# Tuning a helical minibinder against MraZ

The starting design was a 72-residue, three-helix minibinder set against MraZ, a bacterial transcriptional regulator.

Target sequence: MFLGTYTPKLDDKGRLTLPAKFRDALAGGLMVTKSQDHSLAVYPRAAFEQLARRASKAPRSNPEARAFLRNLAAGTDEQHPDSQGRITLSADHRRYASLSKDCVVIGAVDYLEIWDAQAWQNYQQIHEENFSAASDEALGDIF

Starting binder: SKEEILYSELMQMIYLLNYLKTSDRSKEEKEKIIKEIEKILKKVKKLVPPDDERLQRMIIVVEILIEKLKKQ

Predicted complex (target, then binder):
């Protein structure tokens, strides 16, 4: 289970140190794939294989299953973190996500998201209105 | 900045807790997720200045959402 926000730096060889608390969950191998909004997703290998099986059995009308299978075909990279918990992001993945030195890693429960730090800030600002509505709803139940 | 990271943490907690209201995840999975959110929230509460009204309000929202989910 992946939760929290982290700000690792991408080195000059395209390596990113994954959060230490997630290294055990990713020790069996991981899959890096392109995700929505020009971000990257990192799955544990076993979780990715299970998700791929479900997507392949889903009705063809299921847009999430089609999007996942399309992202799989567009480029998925299998890796094992090194002894320091680093993974190497391909040049293709770094271009897709427009990664600079400053990155943000976000726990999305079943997987991690990797963002360029500025793109993450911009994404949050664009979507702030949706967030404010959810907060107001929760407080409305009390007041 | 540090404030931006704390905001991101709290925003993601609120989003996830609202998702759990209607999610078809098992009760056991929901309880595990809530427990991890509580661990992170404990750390965040130590870092948010008492006079930061926006972040303090978000902490209250997270706590309310957790309590609602525990009562389901």
């Amino acid at each position: 289970m992946f939760l929290g926000t982290y700000t690792p730096k991408l080195d000059d060889k395209g390596r990113l140190t994954l959060p230490a608390k997630f290294r055990d969950a990713l020790a069996g191998g991981l899959m890096v794939t392109k995700s929505q909004d020009h971000s990257l997703a990192v799955y544990p290998r076993a979780a990715f294989e299970q998700l791929a099986r479900r997507a392949s059995k889903a009705p063809r009308s299921n847009p999430e299953a089609r999007a996942f299978l399309r992202n799989l075909a567009a480029g998925t990279d299998e890796q094992h973190p090194d002894s320091q918990g680093r993974i190497t992001l391909s040049a293709d993945h770094r271009r897709y996500a427009s990664l600079s030195k400053d990155c943000v890693v976000i726990g999305a429960v079943d997987y991690l998201e990797i963002w360029d730090a500025q793109a993450w800030q911009n994404y949050q600002q664009i979507h702030e209105e949706n967030f404010s509505a959810a907060s107001d709803e929760a407080l409305g139940d009390i007041f | 900045s540090k404030e931006e990271i704390l905001y991101s943490e709290l925003m993601q907690m609120i989003y996830l807790l609202n998702y759990l209201k209607t999610s078809d995840r098992s009760k056991e999975e929901k309880e595990k997720i809530i427990k991890e959110i509580e661990k992170i929230l404990k750390k965040v509460k130590k870092l948010v200045p008492p006079d930061d009204e926006r972040l303090q309000r978000m902490i209250i929202v997270v706590e309310i959402l957790i309590e609602k989910l525990k009562k389901q």

Binder helix 1 lay across the target's N-terminal loop, a strand bearing Ile106, and the helix running through Trp120 and Phe131. Helix 2 rested against the target's Met1, Leu3 and Val109, while helix 3 followed its C-terminal tail.

All structures and binding effects described here were computed, not measured. Each round introduced one mutation into the baseline, the best design up to that point.

## Round 1: Leu65 to Met

Mutating Leu65 to Met in helix 3 left predicted binding unchanged. Leucine had packed against the target's Ala138, whereas methionine only grazed it, suggesting that this small hydrophobic contact contributed little. Leu65 stayed.

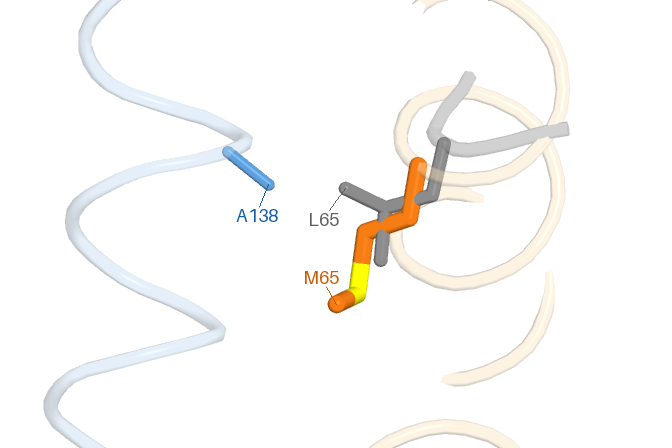
Binder Leu65 (gray) and its replacement Met (orange) are shown beside target Ala138 (blue). Only one of the repeated predictions is pictured each time, with dashes for its possible hydrogen bonds; the text follows the consensus of the predictions, so the two can differ.

## Round 2: Lys68 to Ile

Predicted affinity decreased with Lys68 to Ile, and the mutation was dropped. This helix 3 lysine had lain against the target's Asp141 and formed a salt bridge with it. Isoleucine cannot pair with a carboxylate, which may explain why the variant had no reliable binding pose.

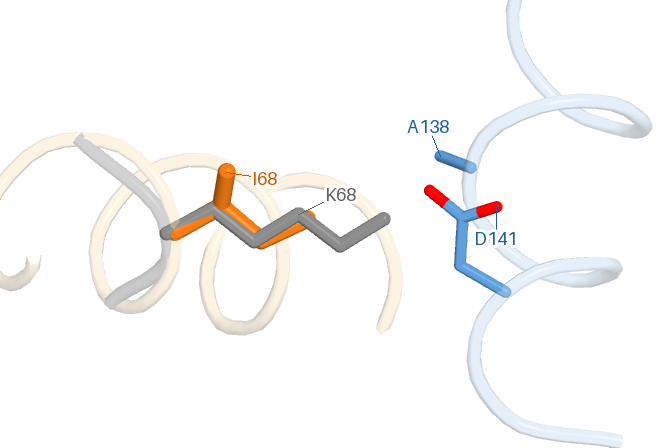
Lys68 to Ile is overlaid on the baseline pose, near target Ala138 and Asp141.

## Round 3: Ile40 to Thr

Ile40 to Thr, in helix 2, was predicted to diminish binding and was rejected. Isoleucine had made hydrophobic contact with the target's Leu3, but the variant could not be placed confidently. Threonine is similarly branched yet smaller and polar, so it probably covered leucine less well.

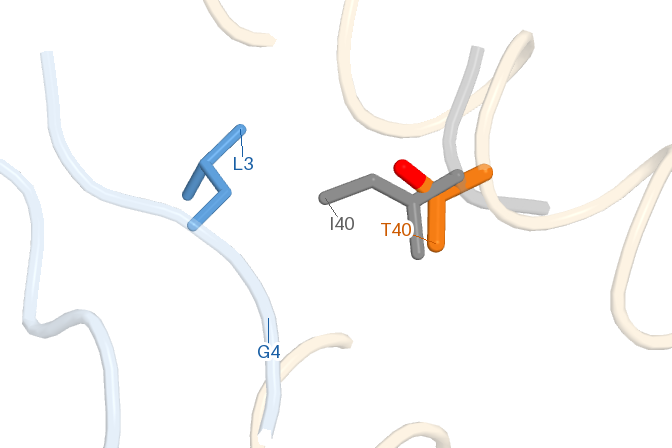
Ile40 to Thr is shown with target Leu3 and Gly4.

## Round 4: Glu4 to Asp

Shortening Glu4 to Asp in helix 1 made no appreciable difference to predicted binding. Both carboxylates hydrogen-bonded to the target's Gln121, so either length apparently served. The baseline retained Glu4.

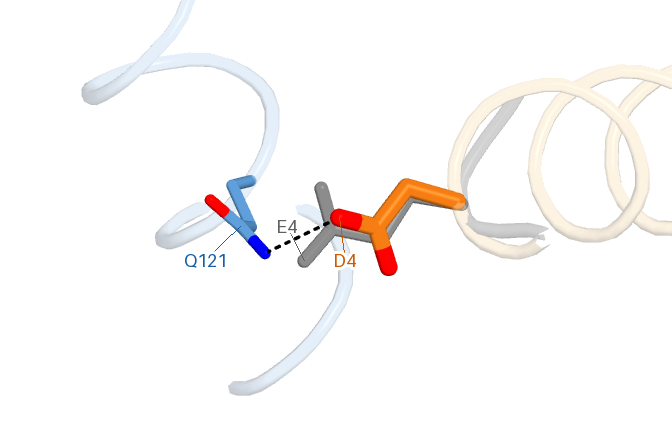
Glu4 to Asp appears beside target Gln121.

## Round 5: Glu36 to His

The Glu36 to His variant scored below the baseline and was set aside. From helix 2, glutamate had packed against the target's Met1 and Leu3; with histidine, the pose became uncertain. A rigid ring may have fitted poorly where a flexible chain had lain.

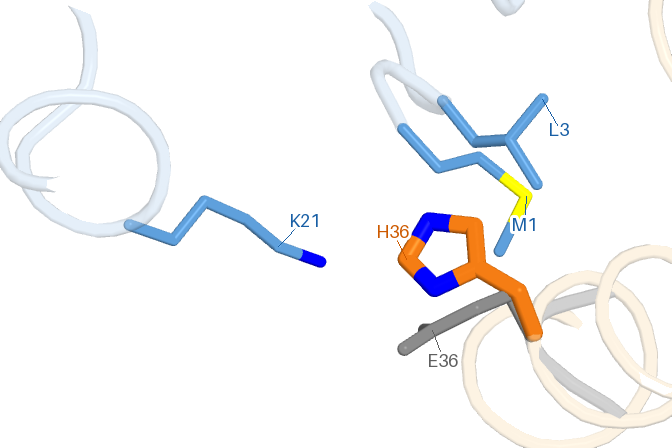
Glu36 to His is superimposed on the baseline pose, with target Met1, Leu3 and Lys21.

## Round 6: Glu29 to Ile

Predicted binding was reduced by Glu29 to Ile, also in helix 2, so glutamate remained. It had made no consistent contact with MraZ, yet the variant lacked a dependable pose. The contacts did not explain this result.

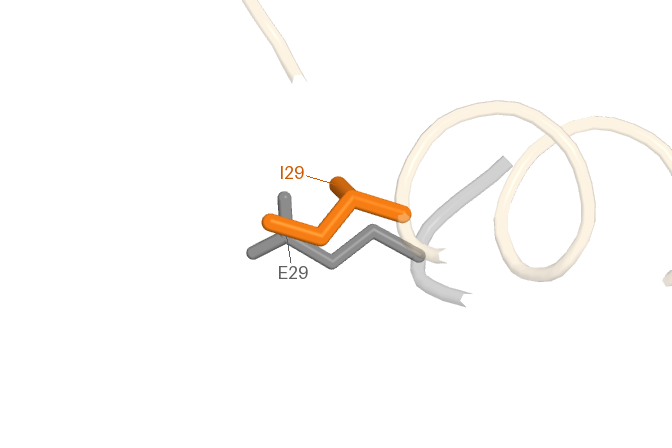
Glu29 to Ile is shown with no target residue close enough to draw.

## Round 7: Ile60 to Glu

Ile60 to Glu scored level with the baseline and was not adopted. The helix 3 isoleucine had only brushed the target's Leu139, and glutamate found no steady partner. Elsewhere, binder Lys68 gained a hydrogen bond to the target's Ala138 backbone. Position 60 seemed peripheral enough to accept a charge.

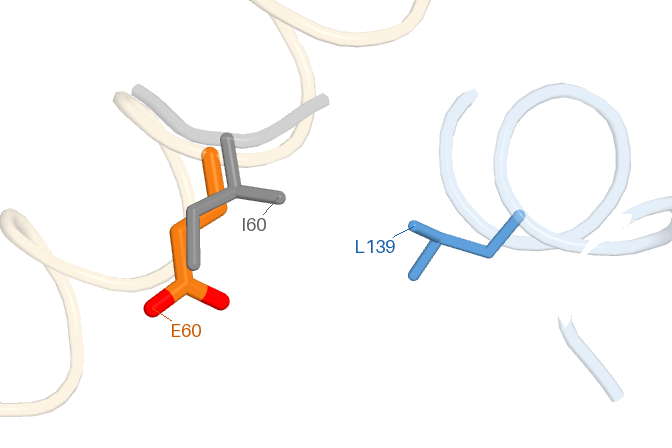
Ile60 to Glu is pictured near target Leu139.

## Round 8: Lys32 to Ser

With Lys32 to Ser in helix 2, predicted affinity held steady. Each side chain made only glancing contact with the target's Met1, so lysine's length and charge were probably dispensable. The baseline did not change.

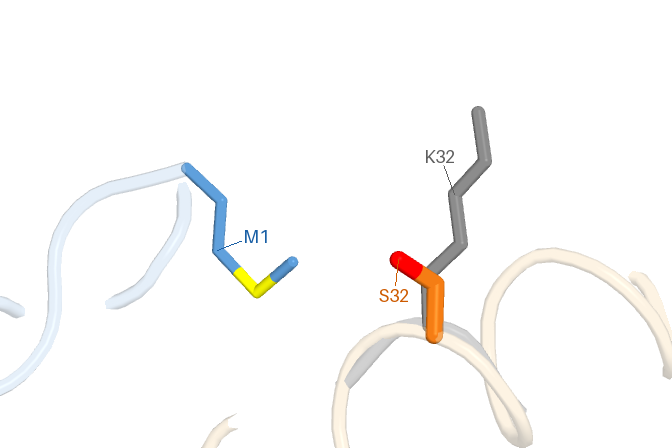
Lys32 to Ser is shown next to target Met1.

## Round 9: Glu36 to Tyr

Glu36 to Tyr was expected to reduce affinity and was discarded. In place of glutamate's packing on the target's Met1 and Leu3, no convincing pose emerged. As with histidine, an aromatic ring seemed ill suited to this helix 2 position.

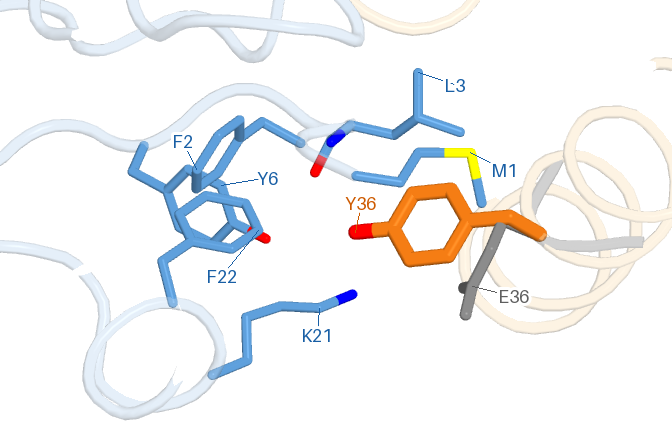
Glu36 to Tyr is laid onto the baseline pose among target residues including Met1, Leu3, Tyr6 and Phe22.

## Round 10: Met11 to Phe

Predicted binding was improved by Met11 to Phe in helix 1, and this variant became the baseline. Methionine had packed on the target's Phe131; phenylalanine reached Gln124 and His127 as well. Its broad, flat ring plausibly covered more of that helix face.

The pose also shifted. Binder Leu10 met Phe131, while binder Gln12 and Tyr15 hydrogen-bonded to the backbones of target Gly107 and Ala108, respectively. Binder Ile5, Ser8 and Glu9 each lost a contact, so the gain probably reflected the whole rearrangement.

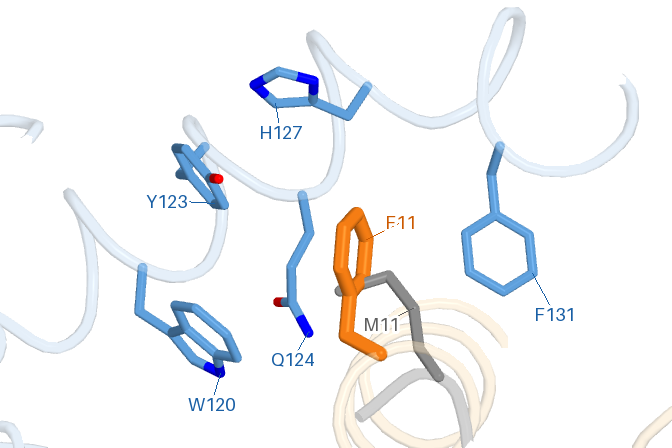
Met11 to Phe is shown with target Trp120, Tyr123, Gln124, His127 and Phe131.

## Round 11: Glu36 to Asp

Predicted affinity decreased sharply with Glu36 to Asp, which was rejected. Glutamate in helix 2 still packed against the target's Leu3, but the aspartate variant had no trustworthy pose. Because aspartate preserves the charge, charge alone was evidently insufficient. Together with the histidine and tyrosine results, this suggested a need for glutamate's particular reach and flexibility.

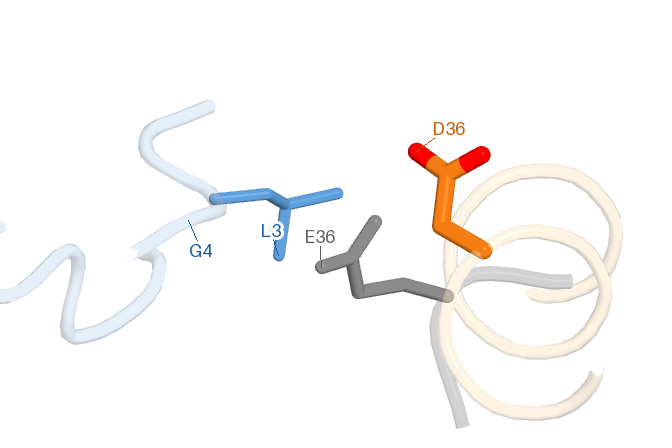
Glu36 to Asp is overlaid on the baseline pose beside target Leu3 and Gly4.

## Round 12: Leu65 to His

Predicted binding was unchanged by Leu65 to His, and leucine was kept. In this baseline, the helix 3 leucine packed on the target's Ile142, whereas histidine merely skimmed Phe143. Binder Arg54 gained a hydrogen bond to the target's Ser132 backbone, and binder Phe11 lost contact with Phe131. Position 65 again appeared undemanding.

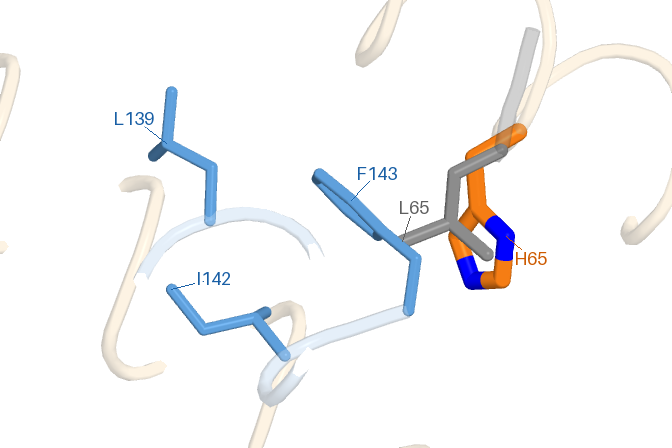
Leu65 to His appears with target Leu139, Ile142 and Phe143.

## Round 13: Asn18 to Lys

Asn18 to Lys in helix 1 was predicted to boost binding and joined Phe11 in the baseline. Asparagine had grazed the target's Ala138, and lysine touched Phe131 and Ala134 just as lightly, so direct contacts explained little.

The binder did shift, however. Its Glu4 traded packing on target Gln121 for a hydrogen bond, and its Ile5 and Tyr7 packed on target Thr7 and Gln124, respectively. Binder Leu10 and Tyr15 lost the contacts gained in round 10. The benefit may have come from this repositioning or from lysine's greater helix propensity.

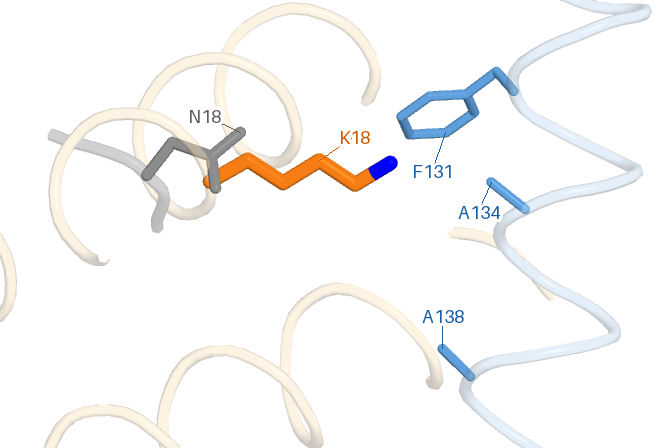
Asn18 to Lys is shown near target Phe131, Ala134 and Ala138.

## Round 14: Ile14 to Glu

Ile14 to Glu reduced predicted binding and was not carried forward. The helix 1 isoleucine had packed on the target's Phe131. Glutamate did too, and also reached Ala134, but the pose moved: binder Tyr15 and Tyr19 engaged the target's Ala108–Val109 loop, while the contacts just gained by binder Glu4, Ile5 and Tyr7 disappeared. Placing a charge against a hydrophobic patch probably cost more than the new contacts returned.

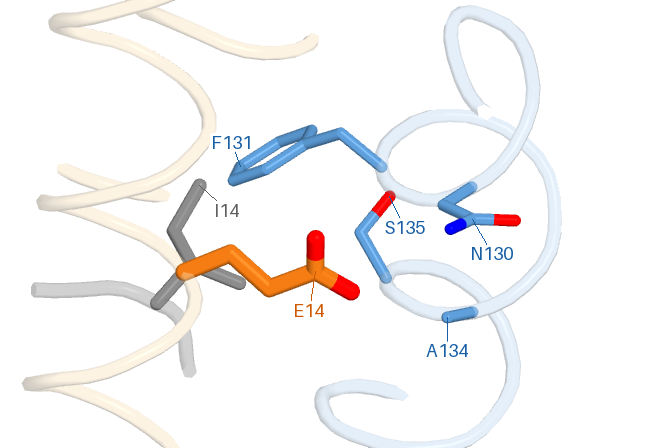
Ile14 to Glu is pictured with target Asn130, Phe131, Ala134 and Ser135.

## Round 15: Arg57 to Lys

Arg57 to Lys in helix 3 had no clear effect on predicted affinity, so arginine stayed. Its salt bridge with the target's Asp136 gave way to faint contacts with Ser135 and Leu139. That ion pair apparently added little, as is common near solvent.

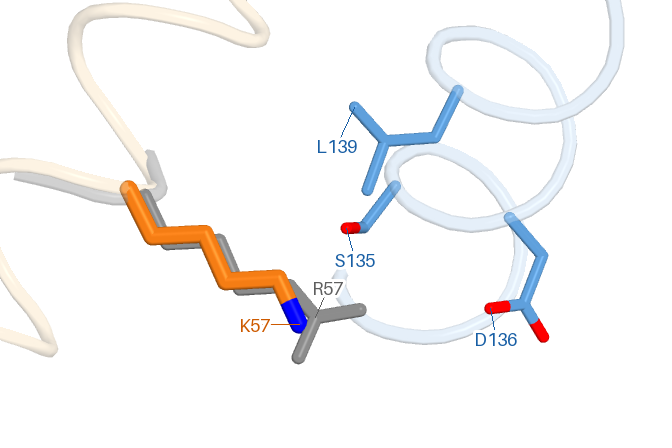
Arg57 to Lys is shown beside target Ser135, Asp136 and Leu139.

## Round 16: Leu16 to His

Leu16 to His, in helix 1, scored below the baseline and was dropped. Leucine had packed on the target's Val109. Histidine kept that contact, added Ala108 and hydrogen-bonded to the Gly107 backbone.

Meanwhile, binder Gln12 lost its own bond to Gly107 and packed on target Trp120, binder Ser8 switched from target Gln124 to Thr5, and binder Glu36 left Leu3. The polar ring seemed to displace existing interactions at a site better served by a hydrophobic side chain.

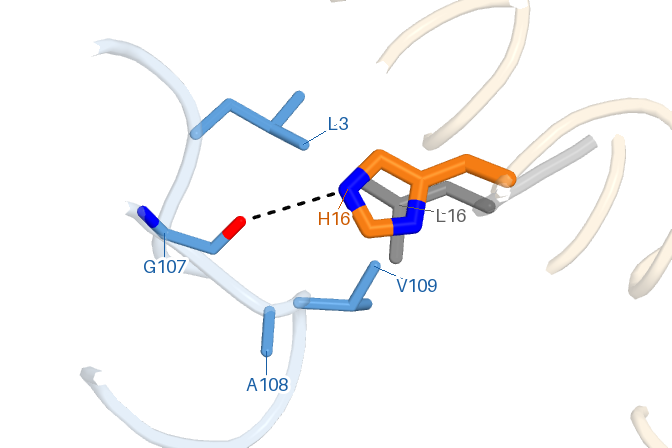
Leu16 to His appears among target Leu3, Gly107, Ala108 and Val109.

## Round 17: Glu9 to Ala

Glu9 to Ala in helix 1 was predicted to diminish binding greatly, and glutamate was retained. It had packed on the target's Gly4 and Thr5 and hydrogen-bonded to both the backbone and side chain of Thr5. Alanine's methyl group cannot make those bonds, and no well-defined pose remained, suggesting that Glu9 anchored the binder to the N-terminal loop.

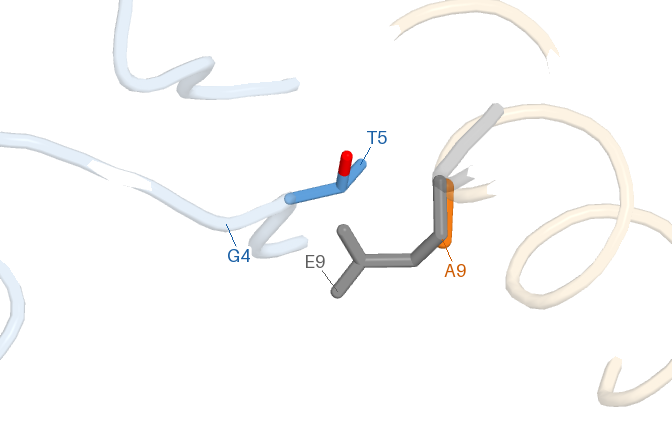
Glu9 to Ala is shown with target Gly4 and Thr5.

## Round 18: Tyr15 to Arg

Predicted affinity increased with Tyr15 to Arg in helix 1, and the mutation entered the baseline. Tyrosine had no consistent target contact at this stage. Arginine formed a salt bridge with the target's Glu113, packed on Trp120 and Tyr123, and hydrogen-bonded to Tyr123. Its long chain and flat, cationic tip likely suited an acid flanked by aromatic rings. Binder Leu16 also gained contact with target Ala108, while binder Ile5 left Thr7.

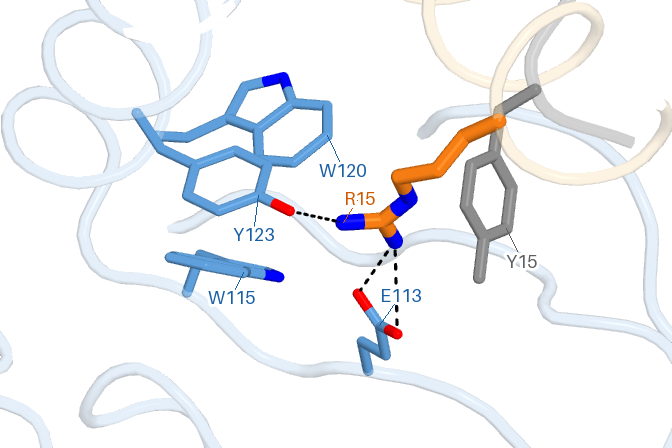
Tyr15 to Arg is shown with target Glu113, Trp115, Trp120 and Tyr123.

## The resulting design

The best design combined Met11 to Phe, Asn18 to Lys and Tyr15 to Arg, all in helix 1. It scored far above the start, with a confidently predicted interface.

Final binder: SKEEILYSELFQMIRLLKYLKTSDRSKEEKEKIIKEIEKILKKVKKLVPPDDERLQRMIIVVEILIEKLKKQ

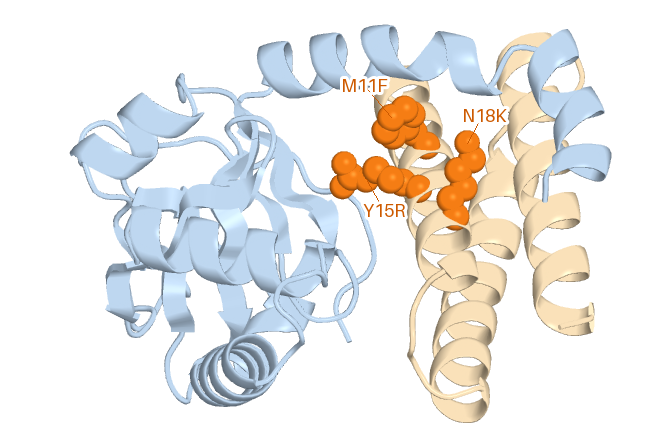
The final complex shows MraZ in pale blue and the binder in pale orange, with mutated side chains as orange spheres.

## What MraZ wants from a binder

The predictions favor an interface carried mainly by helix 1. They support phenylalanine at binder position 11, which finally lay against target Trp120, Tyr123, Gln124 and His127, and arginine at 15 to pair with target Glu113. Hydrophobic residues at 14 and 16 suit the target's Phe131 and Ala108–Val109 loop, respectively. Lysine is favored at 18, apparently indirectly.

At the target's N-terminal loop, the predictions favor binder Glu9 for hydrogen bonding to Thr5, with Glu36 and Ile40 covering Leu3. Positions 4, 32, 57, 60 and 65 tolerated the mutations tried, and helix 3 ultimately held on only through a salt bridge from Arg54 to target Glu128.

The predictions argue against truncating Glu9, putting aspartate or a ring at 36, making 14, 16 or 40 polar, or replacing Glu29 or Lys68 with isoleucine.